# Varying an antibody Fv against an AsnC family regulator

The target is an AsnC family transcriptional regulator from Actinomycetota, or possibly one domain of it: MIKAYILVQTEVGAAGQVTETVRSLPGVRSAEIVAGPYDAIVVAEAPTVQSLGREVIAAVQEVPRITRTTTCTVVEF

The starting antibody Fv is: VH: QVQLVQSGAEVKKPGSSVKVSCKASGYNFEYYGIHWVRQAPGQGLEWMGEILPAIDRTDYNQRFKGRVTITADESTSTAYMELSSLRSEDTAVYYCARGSGETKHALAIWGQGTLVTVSS VL: DIVMTQTPLSLSVTPGQPASISCRSSQSLRAVDGLSQLHWYLQKPGQSPQLLIYEASKRASGVPDRFSGSGSGTDFTLKISRVEAEDVGVYYCMQSHSFPITFGQGTKLEIK

Backbone model:
């Protein structure tokens, strides 16, 4: 399993709605509202880097009122 | 206050189709997935699929692929499950269910169930 | 598909005595956050299933504390510290780690 953090920016006042919806998506482990340059941080998992992009990130980006996503894949050395 | 209310029992002939409705209330319908689970008389639970209304995504149990269609109407807060080419072994209670906000697929909220009887 | 195996399939318990139900999965149910995607349900006679335990050990809202869950990975246990008459029904484990979602066969609990 590949682990990633998805950093989410939302429309003003939408972080609650967005995190509730995102928590229901396949491959999403958690979503938390945060303060700072992003409005939510999402913990995601997928079998491969390809499925992370095609299945999980794509699904998150379809959620209404998300304005930007930035994905940080966890690296193990 | 969160409720899932299903359509009434149906009696069907083999080879026909059935469409069961699941009306949601007490929450924002588009924010949570609706699952369909069936139970043949005296048997265990079998997951059929899920719809995510916010992104119009459906995932099916492959054993039903080709016969089951799950849809949602956001304007009425209603999910539907249609099963075609009915057989006697499709006689079961059909449930809709929703996850909680704390875990995405721990089905915390269940409809009352809809008995579908398939008989000649 | 992940196969979920429950044991026993039936048990008969004297009121006030403990009960224990085992659930084993054919694959690990542990997610990347370390939480096992294993849930327990009770279906009382004539009723819809109701959630008892989620993520192996977390008690759902309104569920009495005599119900507890334990285990991780592939082996899980539901325990009832003191069985009451209202606890009769069929208990199911369910995995949500991978589609298709799958259930154990069920464990019927009866009162002696």
């Amino acid at each position: 399993m590949i682990k990633a953090y998805i950093l989410v920016q939302t429309e003003v006042g939408a972080a609650g709605q967005v995190t509730e919806t995102v928590r229901s998506l396949p491959g999403v482990r958690s979503a938390e509202i945060v303060a700072g340059p992003y409005d939510a941080i999402v913990v995601a998992e997928a079998p491969t880097v390809q499925s992370l992009g095609r299945e999980v990130i794509a699904a998150v980006q379809e959620v209404p009122r998300i304005t930007r996503t930035t994905t940080c894949t966890v690296v193990e050395f | 206050q969160v409720q899932l209310v299903q359509s009434g029992a149906e009696v069907k002939k083999p080879g026909s189709s059935v469409k069961v409705s699941c009306k949601a209330s007490g929450y924002n319908f588009e924010y949570y997935g609706i699952h369909w689970v069936r139970q043949a008389p005296g048997q265990g639970l079998e997951w059929m699929g899920e719809i995510l209304p916010a992104i119009d995504r459906t995932d099916y149990n492959q054993r039903f692929k080709g016969r089951v269609t799950i849809t949602a109407d956001e304007s009425t807060s209603t999910a539907y499950m249609e099963l075609s080419s009915l057989r006697s072994e499709d006689t079961a209670v059909y449930y809709c269910a929703r996850g909680s906000g704390e875990t995405k697929h721990a089905l915390a909220i269940w409809g009352q169930g809809t008995l579908v009887t398939v008989s000649s | 598909d992940i196969v979920m195996t429950q044991t026993p399939l039936s048990l008969s318990v004297t009121p006030g005595q403990p009960a224990s139900i085992s659930c084993r999965s054919s694959q690990s149910l542990r997610a990347v956050d370390g939480l096992s995607q294993l849930h327990w349900y009770l279906q009382k006679p004539g009723q819809s299933p109701q959630l008892l335990i989620y993520e192996a050990s977390k008690r759902a809202s309104g569920v009495p504390d005599r119900f507890s869950g334990s285990g991780s990975g592939t082996d899980f246990t539901l325990k009832i510290s003191r069985v009451e008459a209202e606890d009769v029904g069929v208990y199911y484990c369910m995995q949500s780690h991978s589609f298709p979602i799958t259930f154990g066969q069920g464990t019927k609990l009866e009162i002696k």

The site combines a helix carrying Q17, E20, T21, R23 and S24, the loop from L25 to V28, and a second helical patch around A59 and E62. Strands contribute K3, R29 and E45. Antibody residues are always marked VH or VL, unmarked residues belong to the target, and numbering runs sequentially along each chain.

All structures and binding outcomes here are computed, not measured. Each design modifies the best one so far, called the reference, beginning with the starting Fv.

1. The first design pairs VH I55N with VL D33Q. VH I55 rests against A59, E62 and V63, while VL D33 forms a salt bridge with R29. The predicted binding outcome, compared with the reference, is a large loss. No reliable bound structure emerges. Giving up a hydrophobic contact and a charge pair could both be costly, but their effects cannot be separated.

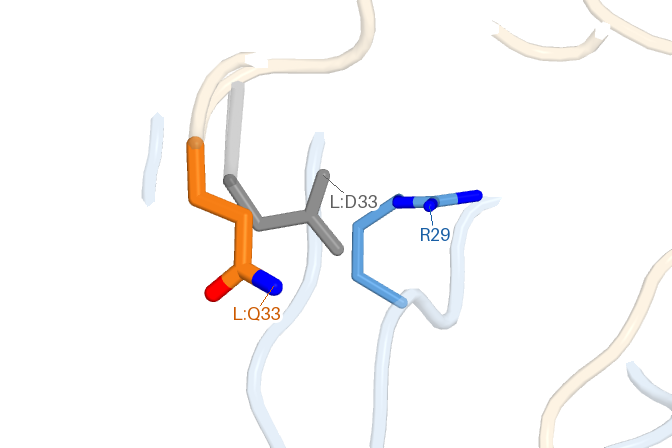
VL D33Q near R29, overlaid on the reference pose, with the old side chain gray, the new one orange and target residues blue. The close-ups each come from a single predicted structure, whose polar contacts are dashed; a bond that most other predictions lack is treated as absent in the text.

2. VL V32K puts a lysine in CDR-L1, where valine packs against K3 and E45 and hydrogen bonds to E45 through its backbone. Predicted affinity points sharply down. The Fv cannot be placed with confidence. Lysine might seem a partner for E45, but K3 is also close, and a long charged chain probably fits this spot poorly.

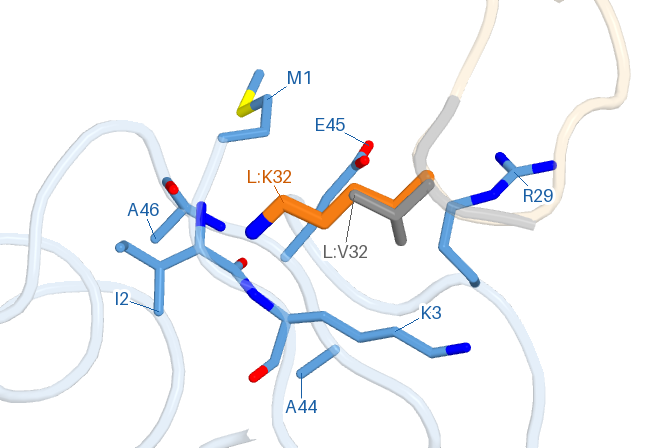
VL V32K overlaid on the reference pose, with K3, R29 and E45.

3. VH A54L enlarges a CDR-H2 residue that only grazes T21, E62 and P64. The variant's computed affinity appears lower than that of the reference. Its bound position is uncertain, though one plausible reading is that there is too little room for leucine.

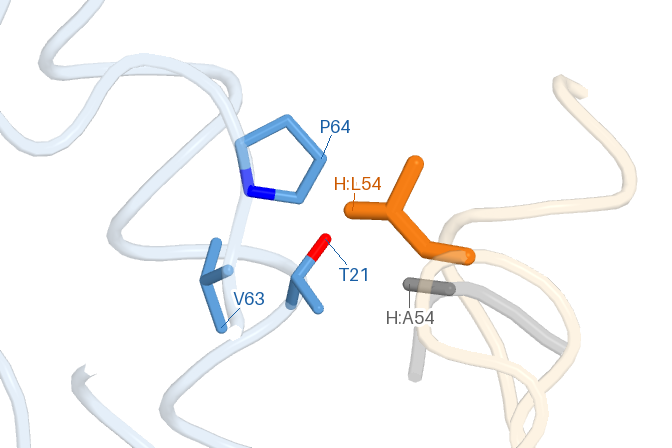
VH A54L with T21, V63 and P64.

4. VL L35S replaces a leucine in faint contact with R29 by a small polar residue. Set against the reference, the result is a loss in predicted binding. There is no dependable structure to explain it. The leucine may help support CDR-L1 or shelter the contacts around R29.

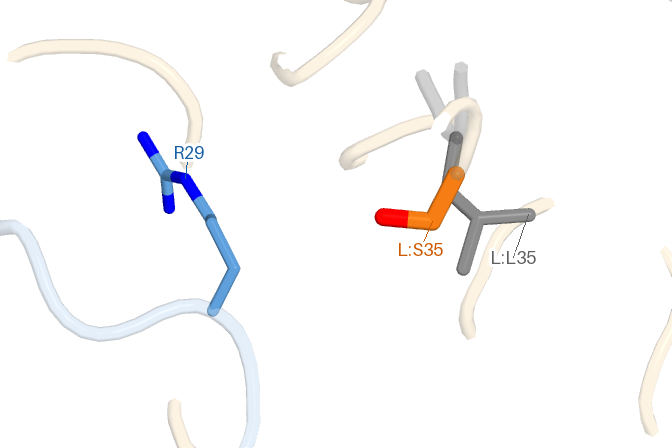
VL L35S beside R29.

5. VH Y31T shortens a CDR-H1 residue that lies against Q17, hydrogen bonds to it, and bonds to S24 through its backbone. Predicted affinity goes up, and this design becomes the reference. VH T31 keeps the S24 bond and packs against E20 instead of Q17, while VH H105 gains a hydrogen bond to the L25 backbone. The smaller side chain may let the VH loops settle more comfortably against the helix.

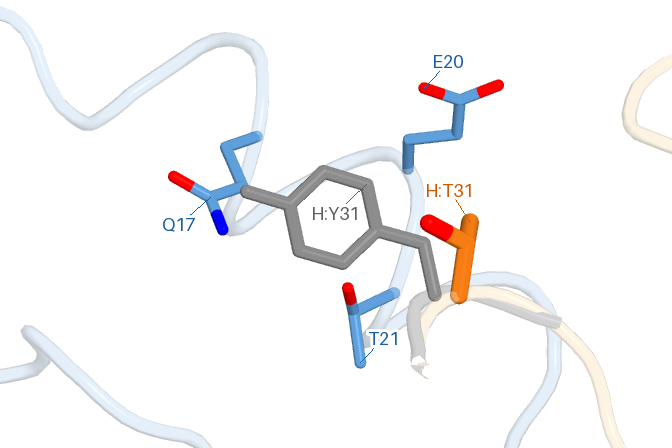
VH Y31T with Q17, E20 and T21.

6. VL V32Y places an aromatic ring where valine meets K3 and E45. Modelled affinity comes out far below that of the reference. No convincing pose is found. Tyrosine is uncharged, so bulk alone may be enough to upset this position.

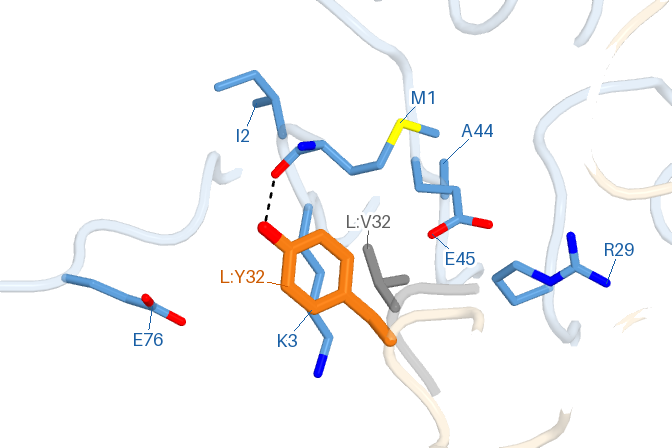
VL V32Y with M1, K3, R29 and E45.

7. VH I55Y and VL V32D alter both the isoleucine on A59, E62 and V63 and the valine on K3 and E45. Relative to the reference, the pair brings a large loss in predicted binding. The new contacts cannot be read reliably. Aspartate could be repelled by E45 and tyrosine could crowd the helical patch, but neither is tested alone.

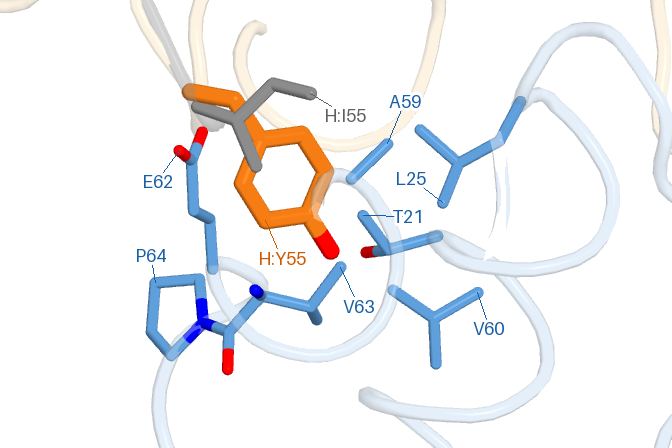
VH I55Y overlaid on the reference pose, with A59, E62 and V63.

8. VH G33A adds a methyl group at a position with no steady target contact, and VL L35I reshapes the leucine that brushes R29. Predicted affinity rises, and both changes join the reference. VH A33 only skims S24, and VL I35 still touches R29 lightly. Elsewhere, VH L52 gains packing against S24 and L25, VH H105 bonds to the V28 backbone, and VH K104 no longer holds its positive charge close to R29. VH R57 loses a bond to the E55 backbone, and VH H105 its packing on S24. The benefit may come from this wider adjustment, with neither change clearly responsible.

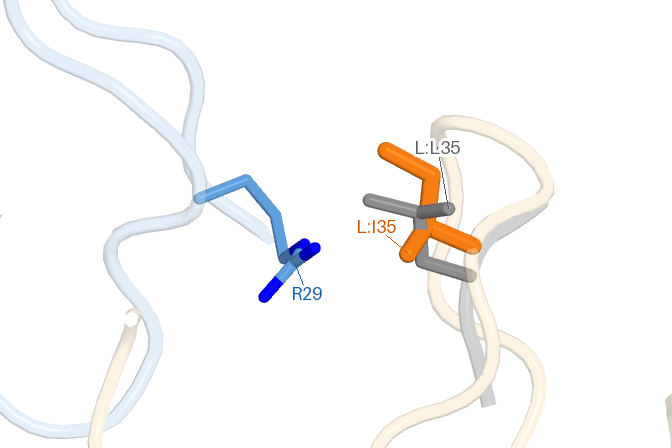
VL L35I beside R29.

9. VL V32T comes with VL Q37L. The valine sits against K3 and E45, and the glutamine hydrogen bonds to R29. The variant's computed affinity appears much lower than the reference's. Its placement is unresolved. Threonine keeps valine's shape while adding polarity, and the leucine side chain cannot make glutamine's hydrogen bond, so either could contribute.

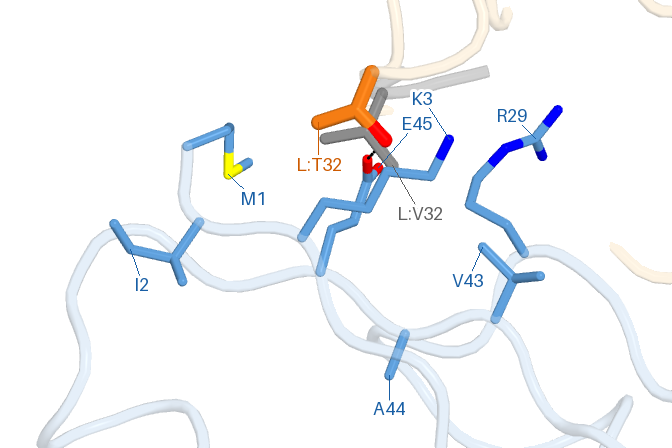
VL V32T with K3, R29 and E45.

10. VH H105V replaces the CDR-H3 histidine that bonds to the V28 backbone. Compared with the reference, the expected effect on binding is a large loss. The model offers no trustworthy complex. Valine has no polar side-chain atoms, so it would presumably leave that backbone group without its partner.

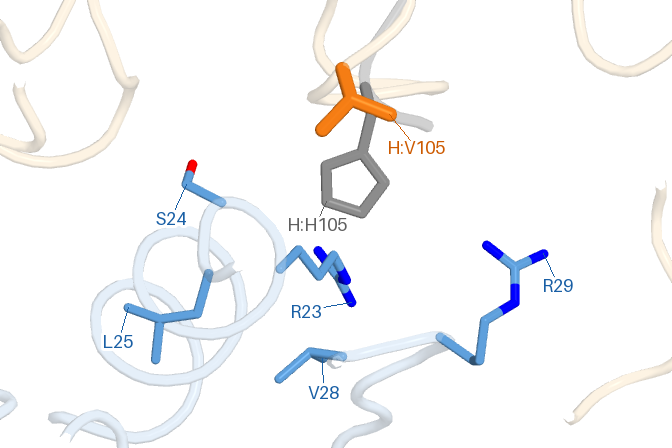
VH H105V overlaid on the reference pose, with R23, S24, L25 and V28.

11. VL V32S and VL Q37L put serine at the contact with K3 and E45, and leucine in place of the glutamine bonded to R29. Predicted affinity falls steeply. With the pose uncertain, reduced packing and a missing hydrogen bond are only likely explanations.

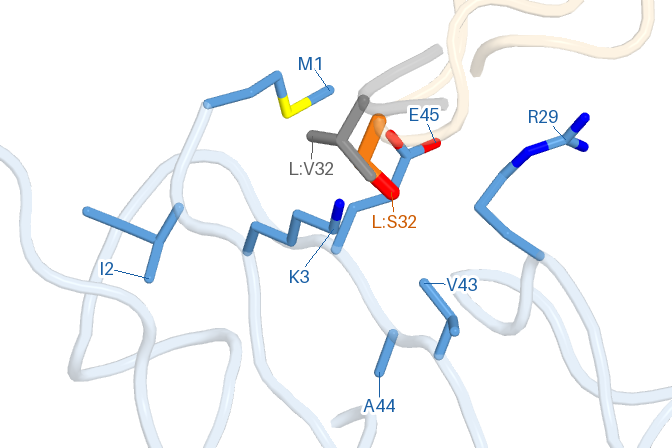
VL V32S overlaid on the reference pose, with K3, R29 and E45.

12. VH K104P puts proline in CDR-H3, replacing a lysine that makes only glancing contact with R29 and S30. Modelled affinity comes out higher than the reference's, and the change is carried forward. VH P104 packs against R23. Its neighbour VH H105 adds hydrogen bonds to the backbones of R23 and L25 and regains contact with S24. Proline restricts the backbone and may hold the histidine in a useful position. Removing a positive charge near two target arginines could also help.

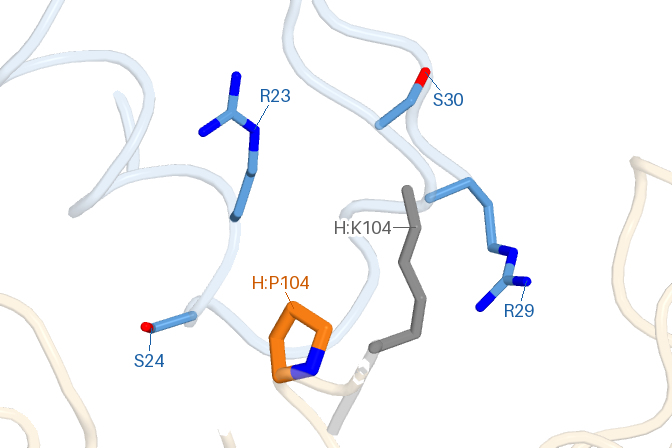
VH K104P with R23, S24, R29 and S30.

13. VL V32G removes the side chain that now packs against M1 as well as K3 and E45. The predicted binding outcome against the reference is a large loss. Glycine keeps the backbone hydrogen bond to E45, but the packing disappears, and VL D33 stops packing against R29. The backbone bond alone seems insufficient: valine probably both fills the space and steadies the loop.

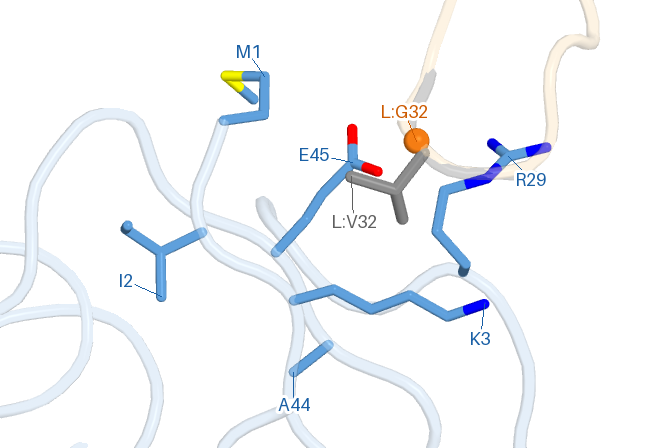
VL V32G with M1, K3, R29 and E45.

14. VH H105Q substitutes glutamine for the histidine that rests on S24 and bonds to the backbones of R23, L25 and V28. Computed affinity drops sharply. The Fv shifts on the target, VH Q105 finds no lasting contact, and VL V32 loses M1. Glutamine can form hydrogen bonds too, which suggests that the geometry of the histidine ring matters.

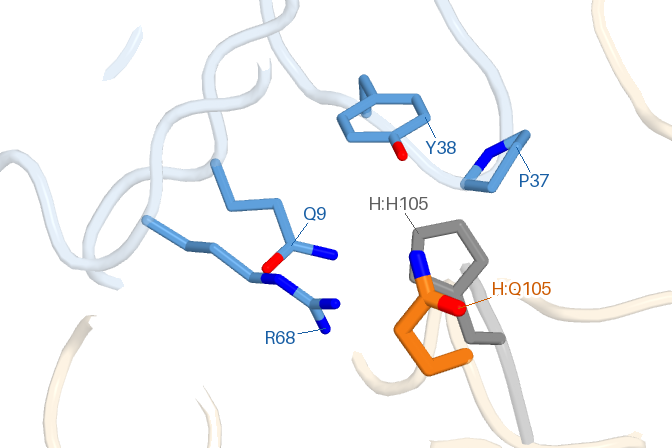
VH H105Q with Q9, P37, Y38 and R68, the reference Fv overlaid on the new pose.

15. VH A33G restores glycine where alanine skims S24, while VL Q37Y replaces the glutamine bonded to R29. The variant's predicted affinity appears far lower than the reference's. VH G33 still skims S24. VL Y37 lies against R29 and bonds to its backbone, and the VL H97 backbone also gains a bond to R29. However, VH T31 loses its bond to S24, VH H105 its bond to L25, and VL V32 its contact with M1. The local gains seem to come at the expense of the wider fit, though either change could be the cause.

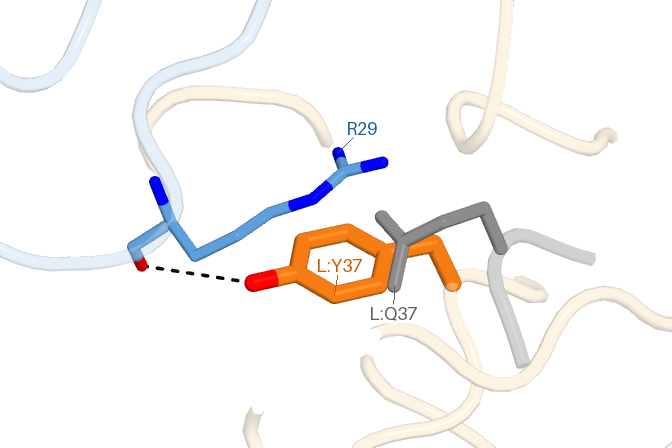
VL Q37Y beside R29.

16. VL V32S and VL Q37L return on the current reference, where valine touches M1, K3 and E45 and glutamine bonds to R29. The outcome is a large loss in predicted binding. Serine keeps the K3 and E45 contacts and adds a hydrogen bond to E45, but loses M1, while leucine scarcely reaches R29. VH H105 also loses its R23 bond, and VL D33 its packing against R29. The added hydrogen bond apparently cannot repay what the pair gives up.

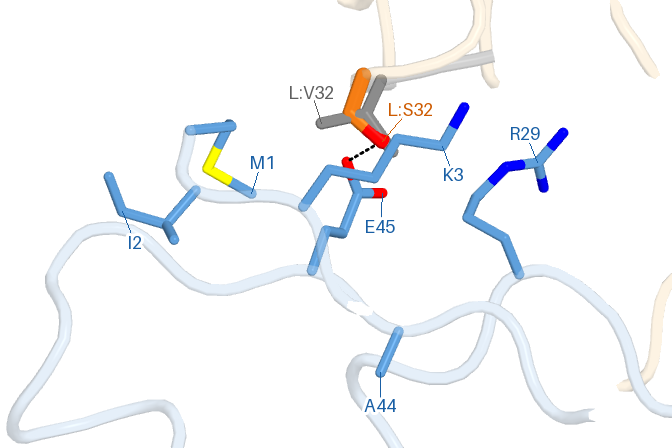
VL V32S with M1, K3, R29 and E45.

17. VH H105W puts a larger ring where histidine contacts S24 and the backbones of R23, L25 and V28. Predicted affinity is down by a wide margin. No bound arrangement is well supported. Tryptophan can donate a hydrogen bond, but it is probably too bulky to sit as histidine does.

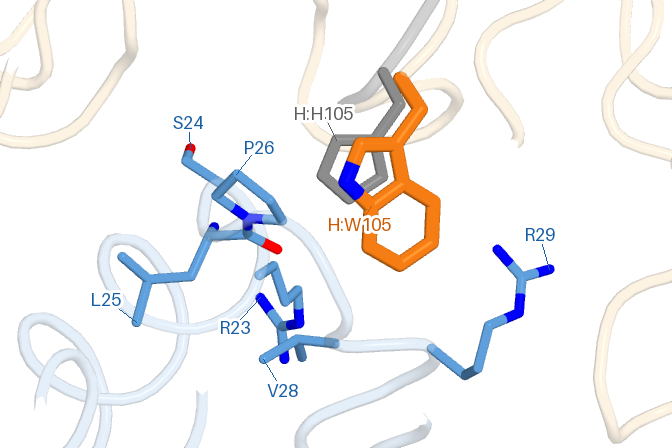
VH H105W overlaid on the reference pose, with R23, S24, L25 and V28.

The best overall is design 12, which carries VH Y31T, VH G33A, VH K104P and VL L35I. It is predicted to bind far better than the start, and its interface is modelled with confidence.

Its sequence is: VH: QVQLVQSGAEVKKPGSSVKVSCKASGYNFETYAIHWVRQAPGQGLEWMGEILPAIDRTDYNQRFKGRVTITADESTSTAYMELSSLRSEDTAVYYCARGSGETPHALAIWGQGTLVTVSS VL: DIVMTQTPLSLSVTPGQPASISCRSSQSLRAVDGISQLHWYLQKPGQSPQLLIYEASKRASGVPDRFSGSGSGTDFTLKISRVEAEDVGVYYCMQSHSFPITFGQGTKLEIK

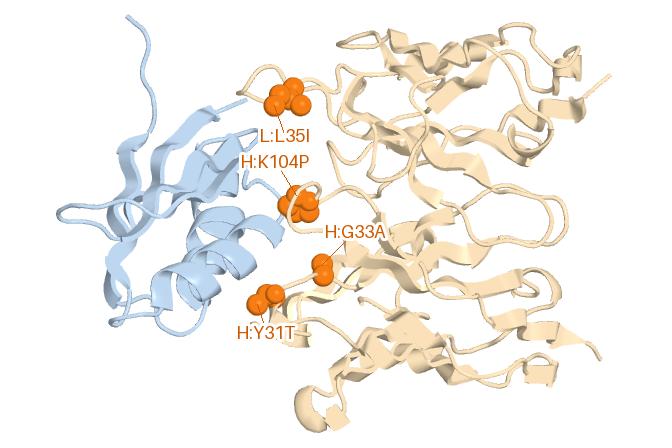
The whole final complex, with the target pale blue, the Fv pale orange and the side chains that differ from the start as orange spheres.

Along the target's stretch from E20 to V28, the predictions favor compact side chains and hydrogen bonds to exposed backbone. Histidine at VH 105 is central, reaching R23, L25 and V28, with proline at VH 104 beside it on R23. Threonine is preferred to tyrosine at VH 31, where it meets E20 and T21. VH L52 covers S24 and L25, VH R57 and VL F99 touch P26, and VH I55 supplies hydrophobic contact with A59, E62 and V63.

On the strand side, the predictions favor a small, branched, nonpolar valine at VL 32, against M1, K3 and E45. R29 is met by VL A31, an acid at VL 33 and an amide at VL 37, although the last two are only ever changed alongside other positions. Isoleucine at VL 35 and alanine at VH 33 are favored as a pair.

The changes to avoid, by these predictions, are making VL 32 bulky, charged or glycine, replacing VH H105 even with another hydrogen bond donor, enlarging VH A54 to leucine, and shrinking VL 35 to serine. An extra local contact is a poor trade if the fit loosens across the rest of the site.